# Shaping an antibody Fv against a DUF5405 protein

The target is a DUF5405 domain-containing protein, or possibly one domain of it. The binding site spans strands and loops in roughly the first half of the sequence shown.

Target sequence: MKIEIGNKYLLTADQFQYIVREKKLIKDGKNAGTETLALVGYYPKISQAIDALIHLDVRLADVQSLQAMAQHINRISLQCEKAFEDFAK

Starting Fv: VH: QVQLLESGAELARPGASVKLSCKASGYTHPFLSMQWVRQRPGQGLEWIGAISIRDGDTRYSQKFKGKATLTADTSSSTASMQLSSLASEDSAVYYCARSEGVPYYWGQGTSVTVSS VL: DIQMTQSPSSLSASLGGKVTITCKANQDINDELAWYQHKPGKGPRLLIYYTKYHQSGISSRFSGSGSGRDYSFSISNLEPEDAATYYCLQYYNFQSTFGGGTKLEIK

The two are predicted to dock like this:
């Protein structure tokens, strides 16, 4: 299983768990310009994986008000819904 | 840091069985999966199957159903593969690998030689 | 089982050159494809997974692309240590299949 969530995240799995991964672009050093995957976490249930992804994305956005936080949560939630809609067809 | 400790080389007669083991050391998450692959002399890599260390659930290549039997011992983080009814074509190097959807860390291989 | 057709079976190339290897699946595998380097006496080494992402520490000289059934792997600026056999591995739906391999020689 490999599901793109926006341009920042991958949702993957093995036979027992969901694995949230964050796309990283290497900016410096001899491997600059490559993309890697940083592990976010392992989750037995899809709902836990999605919850963790939303919380991570909000923290990394470093929002400075409740209004900005709410807008960001809505944005990442819609990206998750689109990803599942695309996966289900 | 994860390391794989594989059992030693095996010499067997045709028709016998052997059991190979692969132990993961270091910290591992509770959903660790182990995969098994072989390479016959002068041939490419062949995927044999995979097993969950936690619950013993398995997947096999169609070719190796009935030839290979995968088991796991959760308490020791050890996966084992029994190869049955050995024939000369089963002479190969056998690899185990730790996987998280994809095998990403491999053992050095265990040689099995079947000779009359 | 999903079948993987890897091409070519062997290659010879010059230092500093570039090579491209392909794998074709007999069905869609949703980008669940990895590339390995294998040298005699050692276990396989993961280079690229999920089609295009580098394993940690893997040189930018290696790259992967593709989708659906058709996948490609390239090595640029060839170095002597790139002489090895290269394999694709599909791992769609918790079951895996290797391609037939590509033996790369550096002349």
């Amino acid at each position: 299983m490999k599901i793109e969530i926006g341009n920042k995240y991958l949702l993957t799995a093995d036979q027992f768990q969901y694995i949230v991964r964050e796309k990283k672009l290497i900016k410096d050093g001899k491997n600059a310009g490559t993309e890697t995957l940083a592990l976010v976490g392992y989750y037995p249930k899809i709902s836990q994986a999605i919850d963790a992804l939303i919380h991570l994305d909000v923290r990394l956005a470093d929002v400075q008000s409740l209004q900005a936080m709410a807008q960001h949560i809505n944005r990442i939630s819609l990206q998750c819904e689109k990803a599942f809609e695309d996966f289900a067809k | 840091q994860v390391q794989l400790l594989e059992s030693g080389a095996e010499l067997a007669r045709p028709g016998a069985s052997v059991k190979l083991s692969c132990k993961a050391s270091g910290y591992t998450h509770p959903f660790l999966s182990m995969q098994w692959v072989r390479q016959r002399p002068g041939q490419g890599l062949e995927w044999i199957g995979a097993i969950s260390i936690r619950d013993g659930d398995t997947r096999y290549s169609q070719k190796f159903k009935g030839k290979a039997t995968l088991t796991a011992d959760t308490s020791s983080s050890t996966a084992s593969m029994q190869l049955s009814s050995l024939a000369s074509e089963d002479s190969a190097v056998y690899y185990c690998a730790r996987s998280e959807g994809v095998p990403y860390y491999w053992g050095q291989g265990t040689s099995v030689t079947v000779s009359s | 089982d999903i079948q993987m057709t890897q091409s070519p079976s062997s290659l010879s190339a010059s230092l500093g050159g570039k090579v491209t290897i392909t794998c074709k699946a007999n069905q869609d595998i949703n980008d669940e494809l990895a590339w390995y380097q294998h040298k005699p006496g050692k276990g396989p080494r993961l280079l690229i997974y999920y089609t295009k992402y580098h394993q940690s520490g893997i040189s930018s000289r290696f790259s992967g692309s593709g989708s659906g059934r058709d996948y490609s792997f390239s090595i640029s600026n060839l170095e002597p240590e790139d002489a090895a056999t290269y394999y694709c591995l599909q791992y769609y739906n918790f079951q895996s299949t290797f391609g037939g391999g590509t033996k790369l020689e550096i002349k």

Numbering is sequential along each chain. Binder residues carry VH (heavy chain) or VL (light chain), and residues without a prefix belong to the target. Initially, VH meets the target around F16, Q17, R21 and Y42, while VL covers the N terminus, D14, Q15 and the stretch from T34 to L37.

All structures and binding effects here are computed rather than measured, and may be mistaken. Each candidate is built from, and compared with, the incumbent, the best design so far.

## VL Y50→K and VL F94→W

Q: What happens with lysine at VL 50 in CDR-L2 and tryptophan at VL 94 in CDR-L3?

A: Predicted affinity decreases sharply. In the starting design, VL Y50 lies against K2 and T12, and VL F94 against D14 and Q15. The candidate cannot be placed reliably, so its contacts are unknown. Either substitution may spoil the fit of an aromatic ring, and neither is kept.

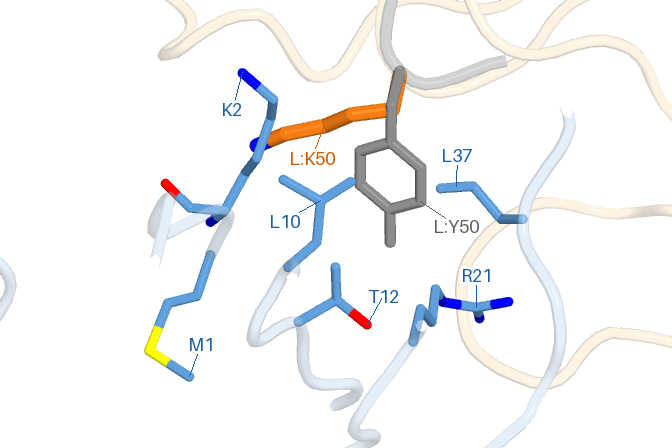
VL Y50→K overlaid on the earlier pose, with the old side chain gray, the new one orange and target residues, including K2 and T12, blue. These views use one predicted model apiece and draw its polar contacts as dashes; the text follows the consensus of the predictions, so the two can differ.

## VH E100→R, VL K52→L and VL Y53→F

Q: How does a charge reversal in CDR-H3 fare alongside two more hydrophobic residues in CDR-L2?

A: There is a large decrease in predicted affinity. VH E100 hydrogen-bonds to Y42 and, through its backbone, to R21. VL Y53 rests on L10, K23 and E35 through L37, while VL K52 only grazes E35. Arginine might be repelled by R21, but there is no dependable new pose and the three effects cannot be separated.

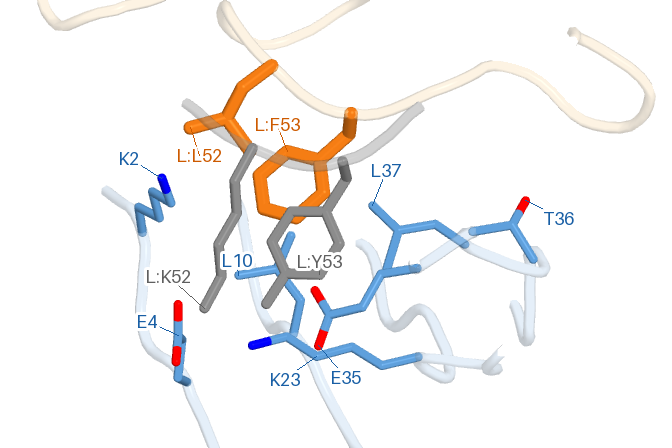
VL Y53→F and VL K52→L near target K23, E35 and L37.

## VH E100→Y and VL F94→L

Q: What if CDR-H3 gains an aromatic ring while CDR-L3 trades one for leucine?

A: Predicted affinity decreases greatly, and the binding mode becomes uncertain. Tyrosine removes a negative charge and adds bulk beside R21 and Y42. Leucine takes away the flat face that VL F94 presents to D14 and Q15. Either could account for the loss.

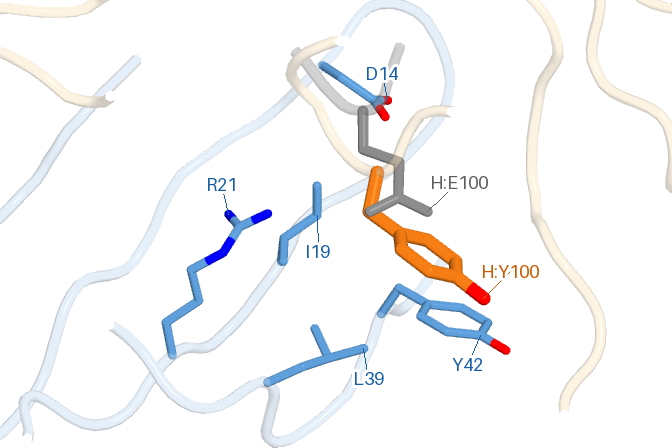
VH E100→Y among target I19, R21, L39 and Y42.

## VH S52→T and VH D57→S

Q: What do threonine and serine do at these CDR-H2 positions?

A: They decrease predicted affinity. Both original residues touch the ring of F16. Threonine adds a branch near the backbone, while serine is shorter than aspartate and uncharged. Together they may disturb the surface that holds F16, though no trustworthy pose is available to show it.

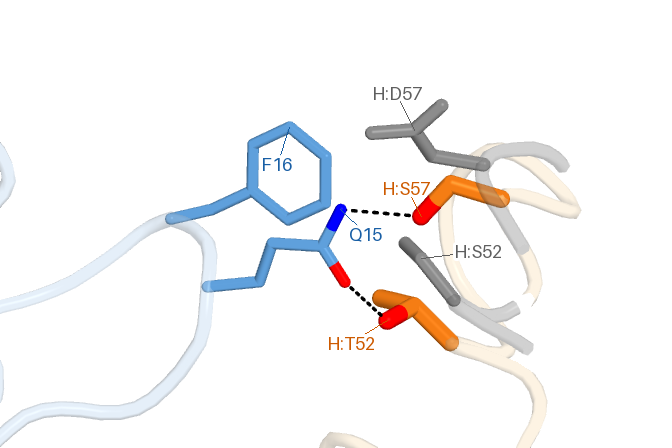
VH D57→S and VH S52→T beside target Q15 and F16.

## VH F31→S, VL N30→D and VL F94→W

Q: What follows from serine in CDR-H1, aspartate in CDR-L1 and tryptophan in CDR-L3?

A: A steep decrease in predicted affinity follows, with no settled placement. Serine removes the ring that sits against Q17 and P44. Aspartate lacks the amide donor that VL N30 may use in its hydrogen bond to the K2 backbone. Tryptophan could crowd D14 and Q15. The starting design remains the incumbent.

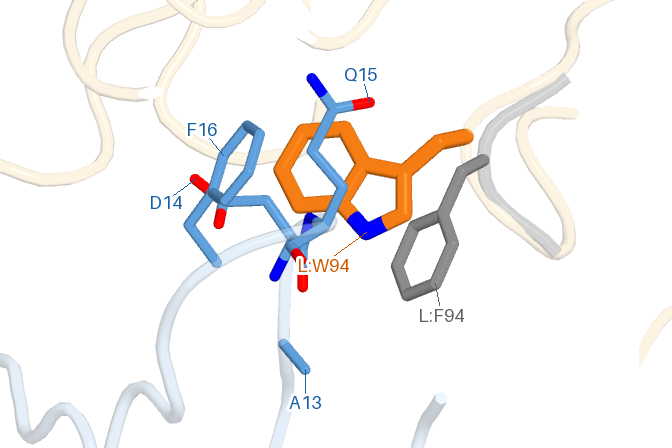
VL F94→W superimposed on the earlier pose, near target D14 and Q15.

## VH S33→V and VH D55→N

Q: How does the Fv respond to valine in CDR-H1 and asparagine in CDR-H2?

A: Predicted affinity increases, and both substitutions pass into a new incumbent. VH S33 has no lasting contact with the target, whereas valine reaches F16. A small hydrophobic side chain suits that phenyl ring and plausibly helps bury it. VH 55 makes no steady contact before or after, which makes valine the likelier contributor, although neither substitution is tested alone.

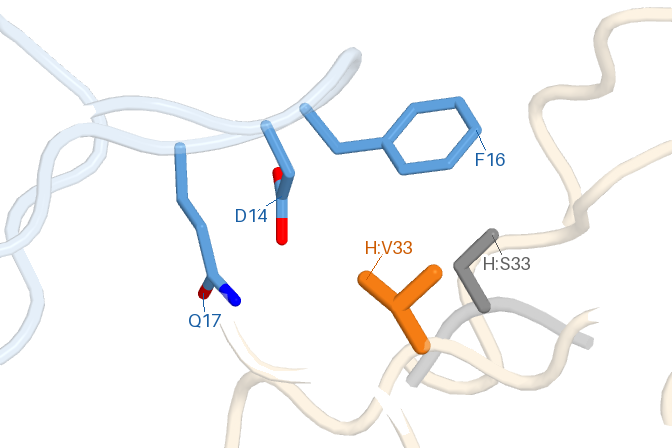
VH S33→V with target D14, F16 and Q17.

## VH V33→I, VH S52→D and VL F94→L

Q: What if the new valine grows to isoleucine, with aspartate at VH 52 and leucine at VL 94?

A: Predicted affinity decreases markedly. VH V33 and VH S52 both border F16, where extra bulk or a carboxylate could fit poorly. VL F94→L again removes the ring next to D14 and Q15. The modelled complex is too uncertain to distinguish these possibilities.

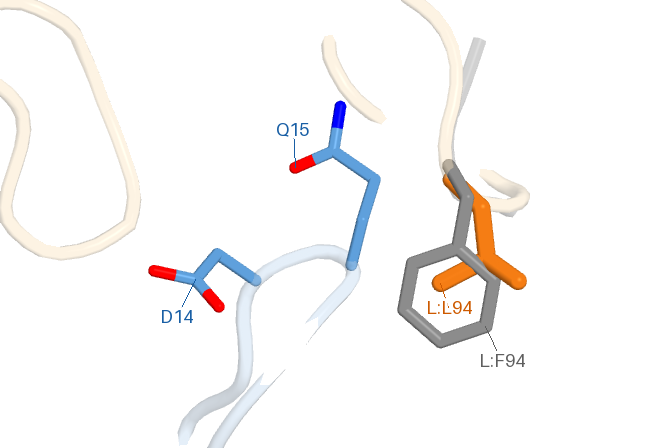
VL F94→L laid over the earlier pose, beside target D14 and Q15.

## VH T28→I, VH S52→K and VL E32→Q

Q: What comes of isoleucine in CDR-H1, lysine in CDR-H2 and glutamine in CDR-L1?

A: The combination brings a large decrease in predicted affinity and no reliable pose. In the incumbent, VH T28 has no regular target partner, VH S52 touches F16, and VL E32 lies against M1 and hydrogen-bonds to its backbone. Losing an acid near the positive N terminus could be costly, but this candidate does not isolate that effect.

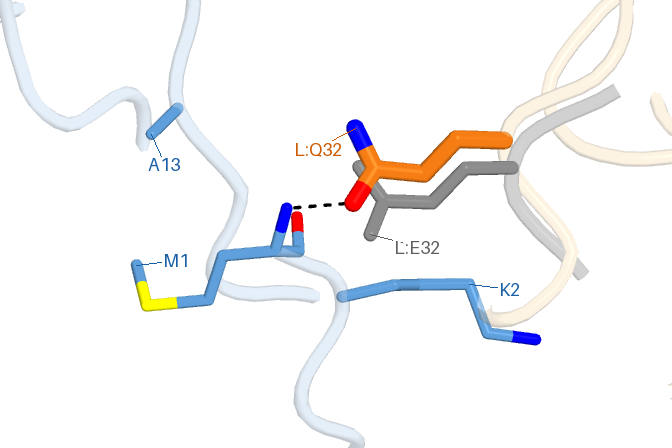
VL E32→Q near target M1, K2 and A13.

## VH E100→Y and VL E32→D

Q: What happens when one glutamate becomes tyrosine and another becomes aspartate?

A: Predicted affinity decreases strongly, leaving the new contacts unresolved. Aspartate keeps the charge of VL E32 but may be too short to reach the M1 backbone. VH E100→Y, beside R21 and Y42, also appears in an earlier losing candidate and could be responsible by itself.

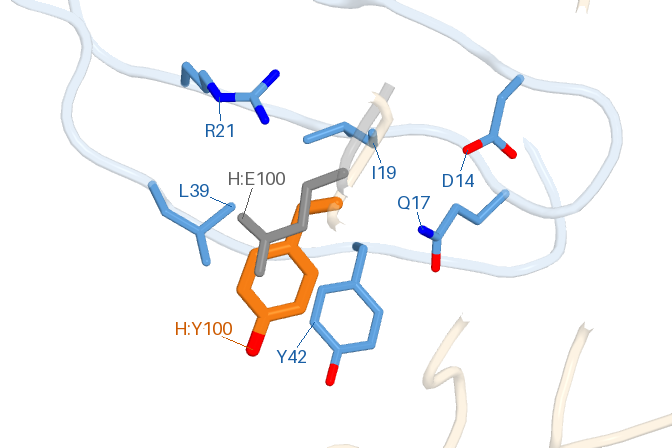
VH E100→Y with target Q17, R21 and Y42.

## VL E32→L and VL H54→S

Q: How do leucine in CDR-L1 and serine in CDR-L2 fare?

A: They greatly decrease predicted affinity, and the Fv has no convincing placement. A leucine side chain cannot accept a hydrogen bond from M1. VL H54 leans on T34 and pairs backbone to backbone with E35. Serine could in principle preserve that pairing, but would probably cover less of T34.

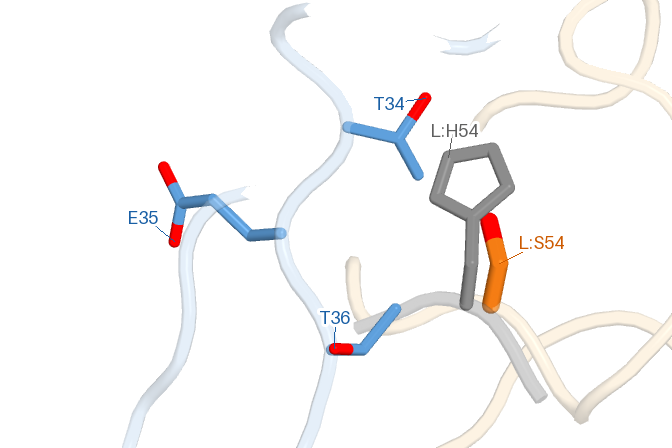
VL H54→S along target T34, E35 and T36.

## VL Y50→W and VL F94→Y

Q: What if both positions stay aromatic but become larger?

A: Predicted affinity decreases by a wide margin. Tryptophan brings a broader ring to K2 and T12, and tyrosine adds a hydroxyl near D14 and Q15. Their arrangement cannot be modelled with confidence, but aromatic character alone appears insufficient at one or both positions.

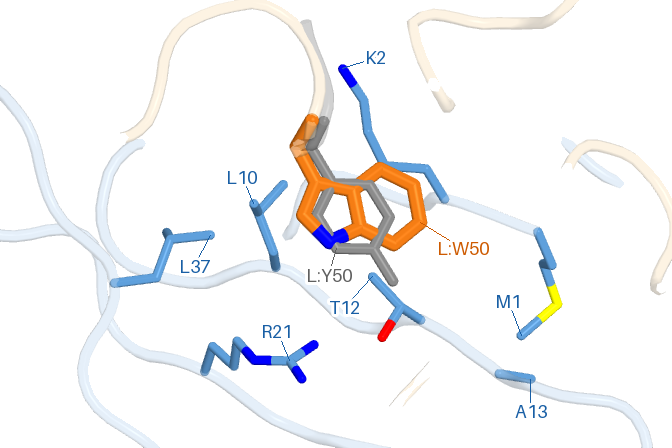
VL Y50→W amid target K2, T12, R21 and L37.

## VH F31→Y

Q: What does adding a hydroxyl to this CDR-H1 ring do?

A: Predicted affinity is essentially unchanged. Both residues nestle against Q17, Y42 and P44, and both use their backbone to hydrogen-bond to Q17. The shared ring and backbone seem to do the work, with the hydroxyl merely tolerated. The incumbent keeps phenylalanine.

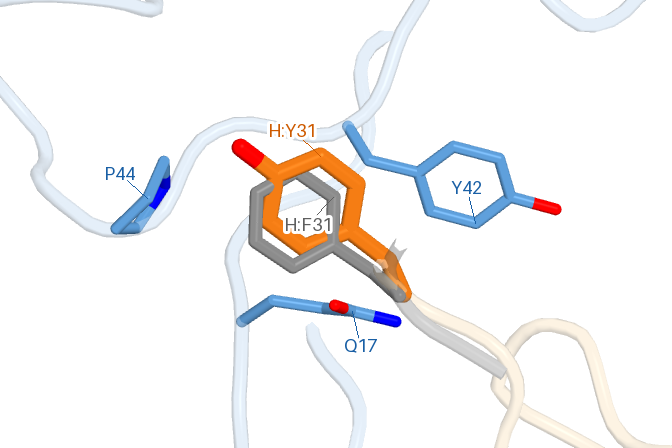
VH F31→Y near target Q17, Y42 and P44, with the old binder overlaid on the new pose.

## VL F94→Y

Q: What does the same addition do in CDR-L3?

A: Here predicted affinity decreases. Tyrosine still lies against D14 and Q15, so the contacts do not explain the difference. One possibility is that the hydroxyl loses access to water without gaining a hydrogen-bond partner. Because this substitution stands alone, the predicted preference for phenylalanine belongs to this position.

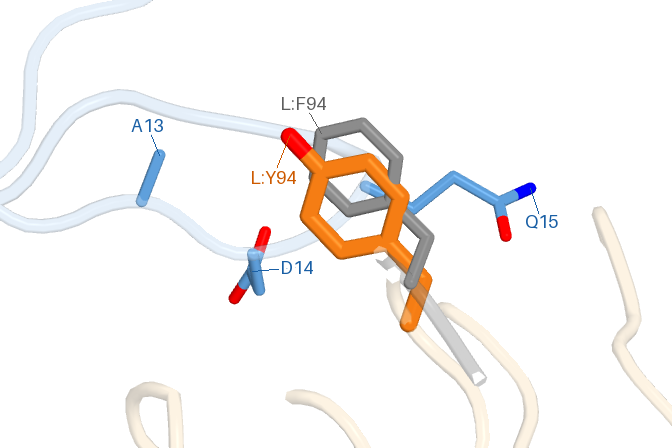
VL F94→Y beside target A13, D14 and Q15.

## VL Y50→L

Q: How does leucine compare with tyrosine at this CDR-L2 position?

A: Predicted affinity decreases steeply, and a single substitution is enough to leave the pose in doubt. Leucine is hydrophobic but lacks tyrosine's reach, flat face and hydroxyl. The surface at K2 and T12 probably depends on some combination of these features.

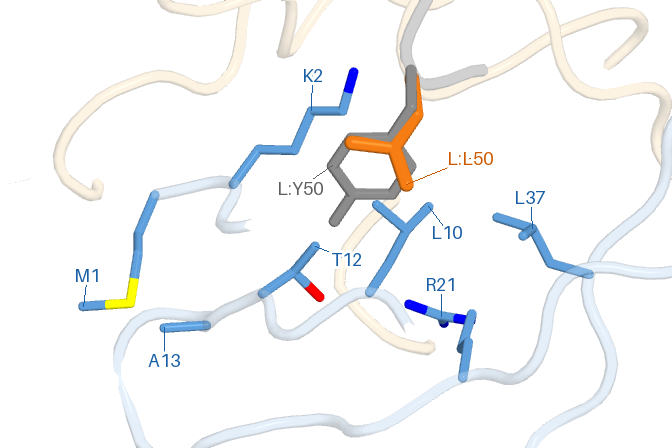
VL Y50→L with target K2, L10, T12 and R21.

## VH D57→Y and VL Y49→V

Q: What results from adding a tyrosine to CDR-H2 while replacing one in the VL framework with valine?

A: The result is a decrease in predicted affinity. VH Y57 contacts F16, as aspartate does. VL V49 only brushes L37, against which the original tyrosine rests, although VL Y50 now picks up contact with L37. The shorter framework side chain may cost more than its neighbor recovers, but VH D57→Y could also contribute.

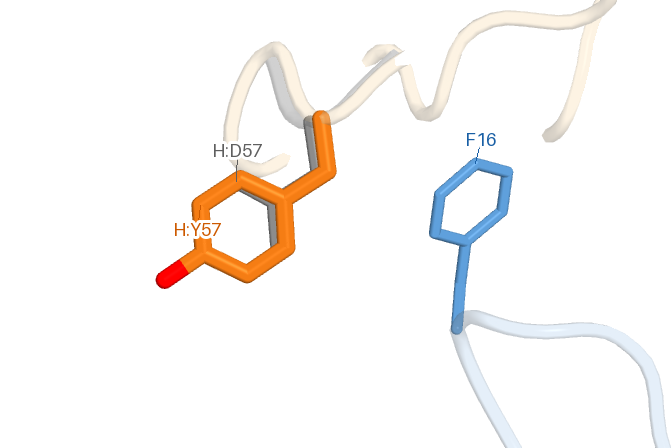
VH D57→Y next to target F16.

## VH I51→T and VL Y50→E

Q: What is the effect of threonine in CDR-H2 with glutamate in CDR-L2?

A: Predicted affinity decreases heavily, and no clear binding mode emerges. VH I51 only skims F16. Glutamate could in principle pair with K2, but it removes the ring lying against K2 and T12. Given the result with leucine alone, losing VL Y50 is the likelier cause.

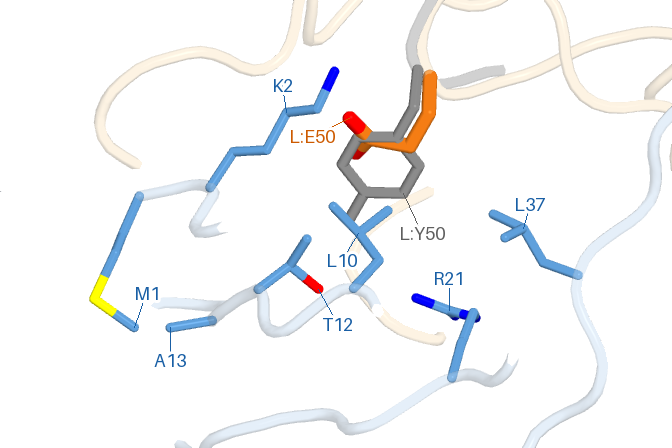
VL Y50→E near target K2, T12 and R21.

## VL S96→L

Q: What happens when this CDR-L3 serine becomes leucine?

A: Predicted affinity increases, making this candidate the incumbent. Serine has no persistent target contact, and leucine itself only grazes Q15. The other gains appear on the partner chain: VH Q35 hydrogen-bonds to Q15, and VH A50 settles against Q15 and F16. Leucine may fill space between VH and VL and thereby help seat this target loop.

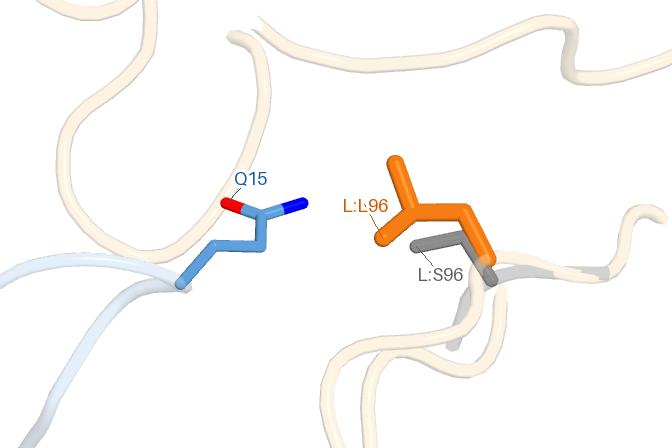
VL S96→L beside target Q15, with the old binder superimposed on the new pose.

## VH S52→K, VL Y91→F and VL N93→D

Q: How does lysine in CDR-H2 fare with phenylalanine and aspartate in CDR-L3?

A: Together they increase predicted affinity, and all three are kept. VH K52 retains contact with F16 and adds a hydrogen bond to Q17, as suits a long aliphatic chain with a polar tip. Neither VL position steadily touches the target before or after.

Elsewhere, VH R59 gains a hydrogen bond to the Q15 backbone. VH H29 loses a hydrogen bond to Y42, and packing is lost between VH A50 and Q15 and between VH E100 and Y42. Lysine is a plausible contributor but is not isolated. Its earlier appearance in a losing candidate may reflect its companions there, or the absence of VL L96.

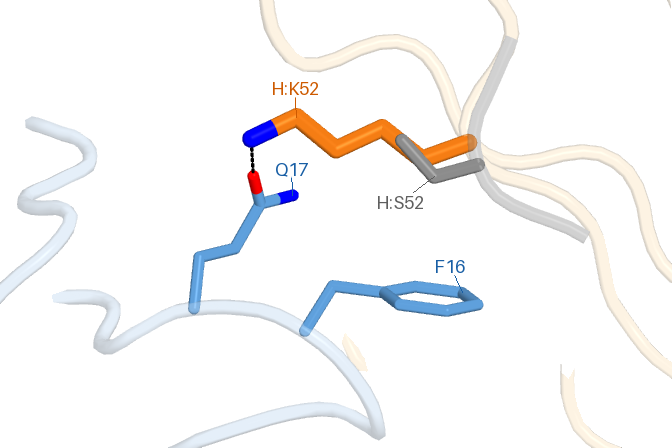
VH S52→K with target F16 and Q17.

## The resulting design

The best design carries VH S33→V, VH S52→K, VH D55→N, VL Y91→F, VL N93→D and VL S96→L. Its predicted affinity is far higher than that of the starting Fv, and its interface is modelled with confidence.

Final Fv: VH: QVQLLESGAELARPGASVKLSCKASGYTHPFLVMQWVRQRPGQGLEWIGAIKIRNGDTRYSQKFKGKATLTADTSSSTASMQLSSLASEDSAVYYCARSEGVPYYWGQGTSVTVSS VL: DIQMTQSPSSLSASLGGKVTITCKANQDINDELAWYQHKPGKGPRLLIYYTKYHQSGISSRFSGSGSGRDYSFSISNLEPEDAATYYCLQFYDFQLTFGGGTKLEIK

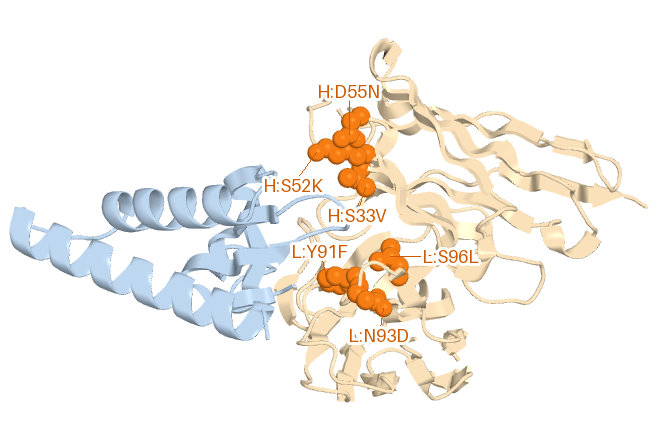
The whole final complex, with the target pale blue, the binder pale orange and side chains that differ from the start as orange spheres.

## What this target wants from a binder

The predictions favor building around the target's Q15 to Q17 loop, where every improvement adds contacts. F16 is surrounded by the small hydrophobic VH V33 and VH A50, along with VH K52, VH D57 and VH R59. Polar groups on VH Q35, VH R59 and VH K52 bond to Q15 or Q17. Leucine at VL 96, the only gain isolated by a single substitution, appears to help mostly indirectly.

They also favor keeping the existing aromatic contacts. The clearest cases are tyrosine at VL 50, which ends up against K2, T12, R21 and L37, and phenylalanine at VL 94, against D14 and Q15. VH 31 accepts phenylalanine or tyrosine. Support for tyrosine at VL 49 and VL 53 near L37, and for glutamate at VL 32 near M1 and VH 100 near R21, is less direct because those positions change only in combinations.

On these predictions, avoid replacing VL Y50 or VL F94, even with other aromatics, and be wary of altering the charge or reach of either glutamate. The more promising positions are those where a small serine seems to leave room near the Q15 to Q17 loop.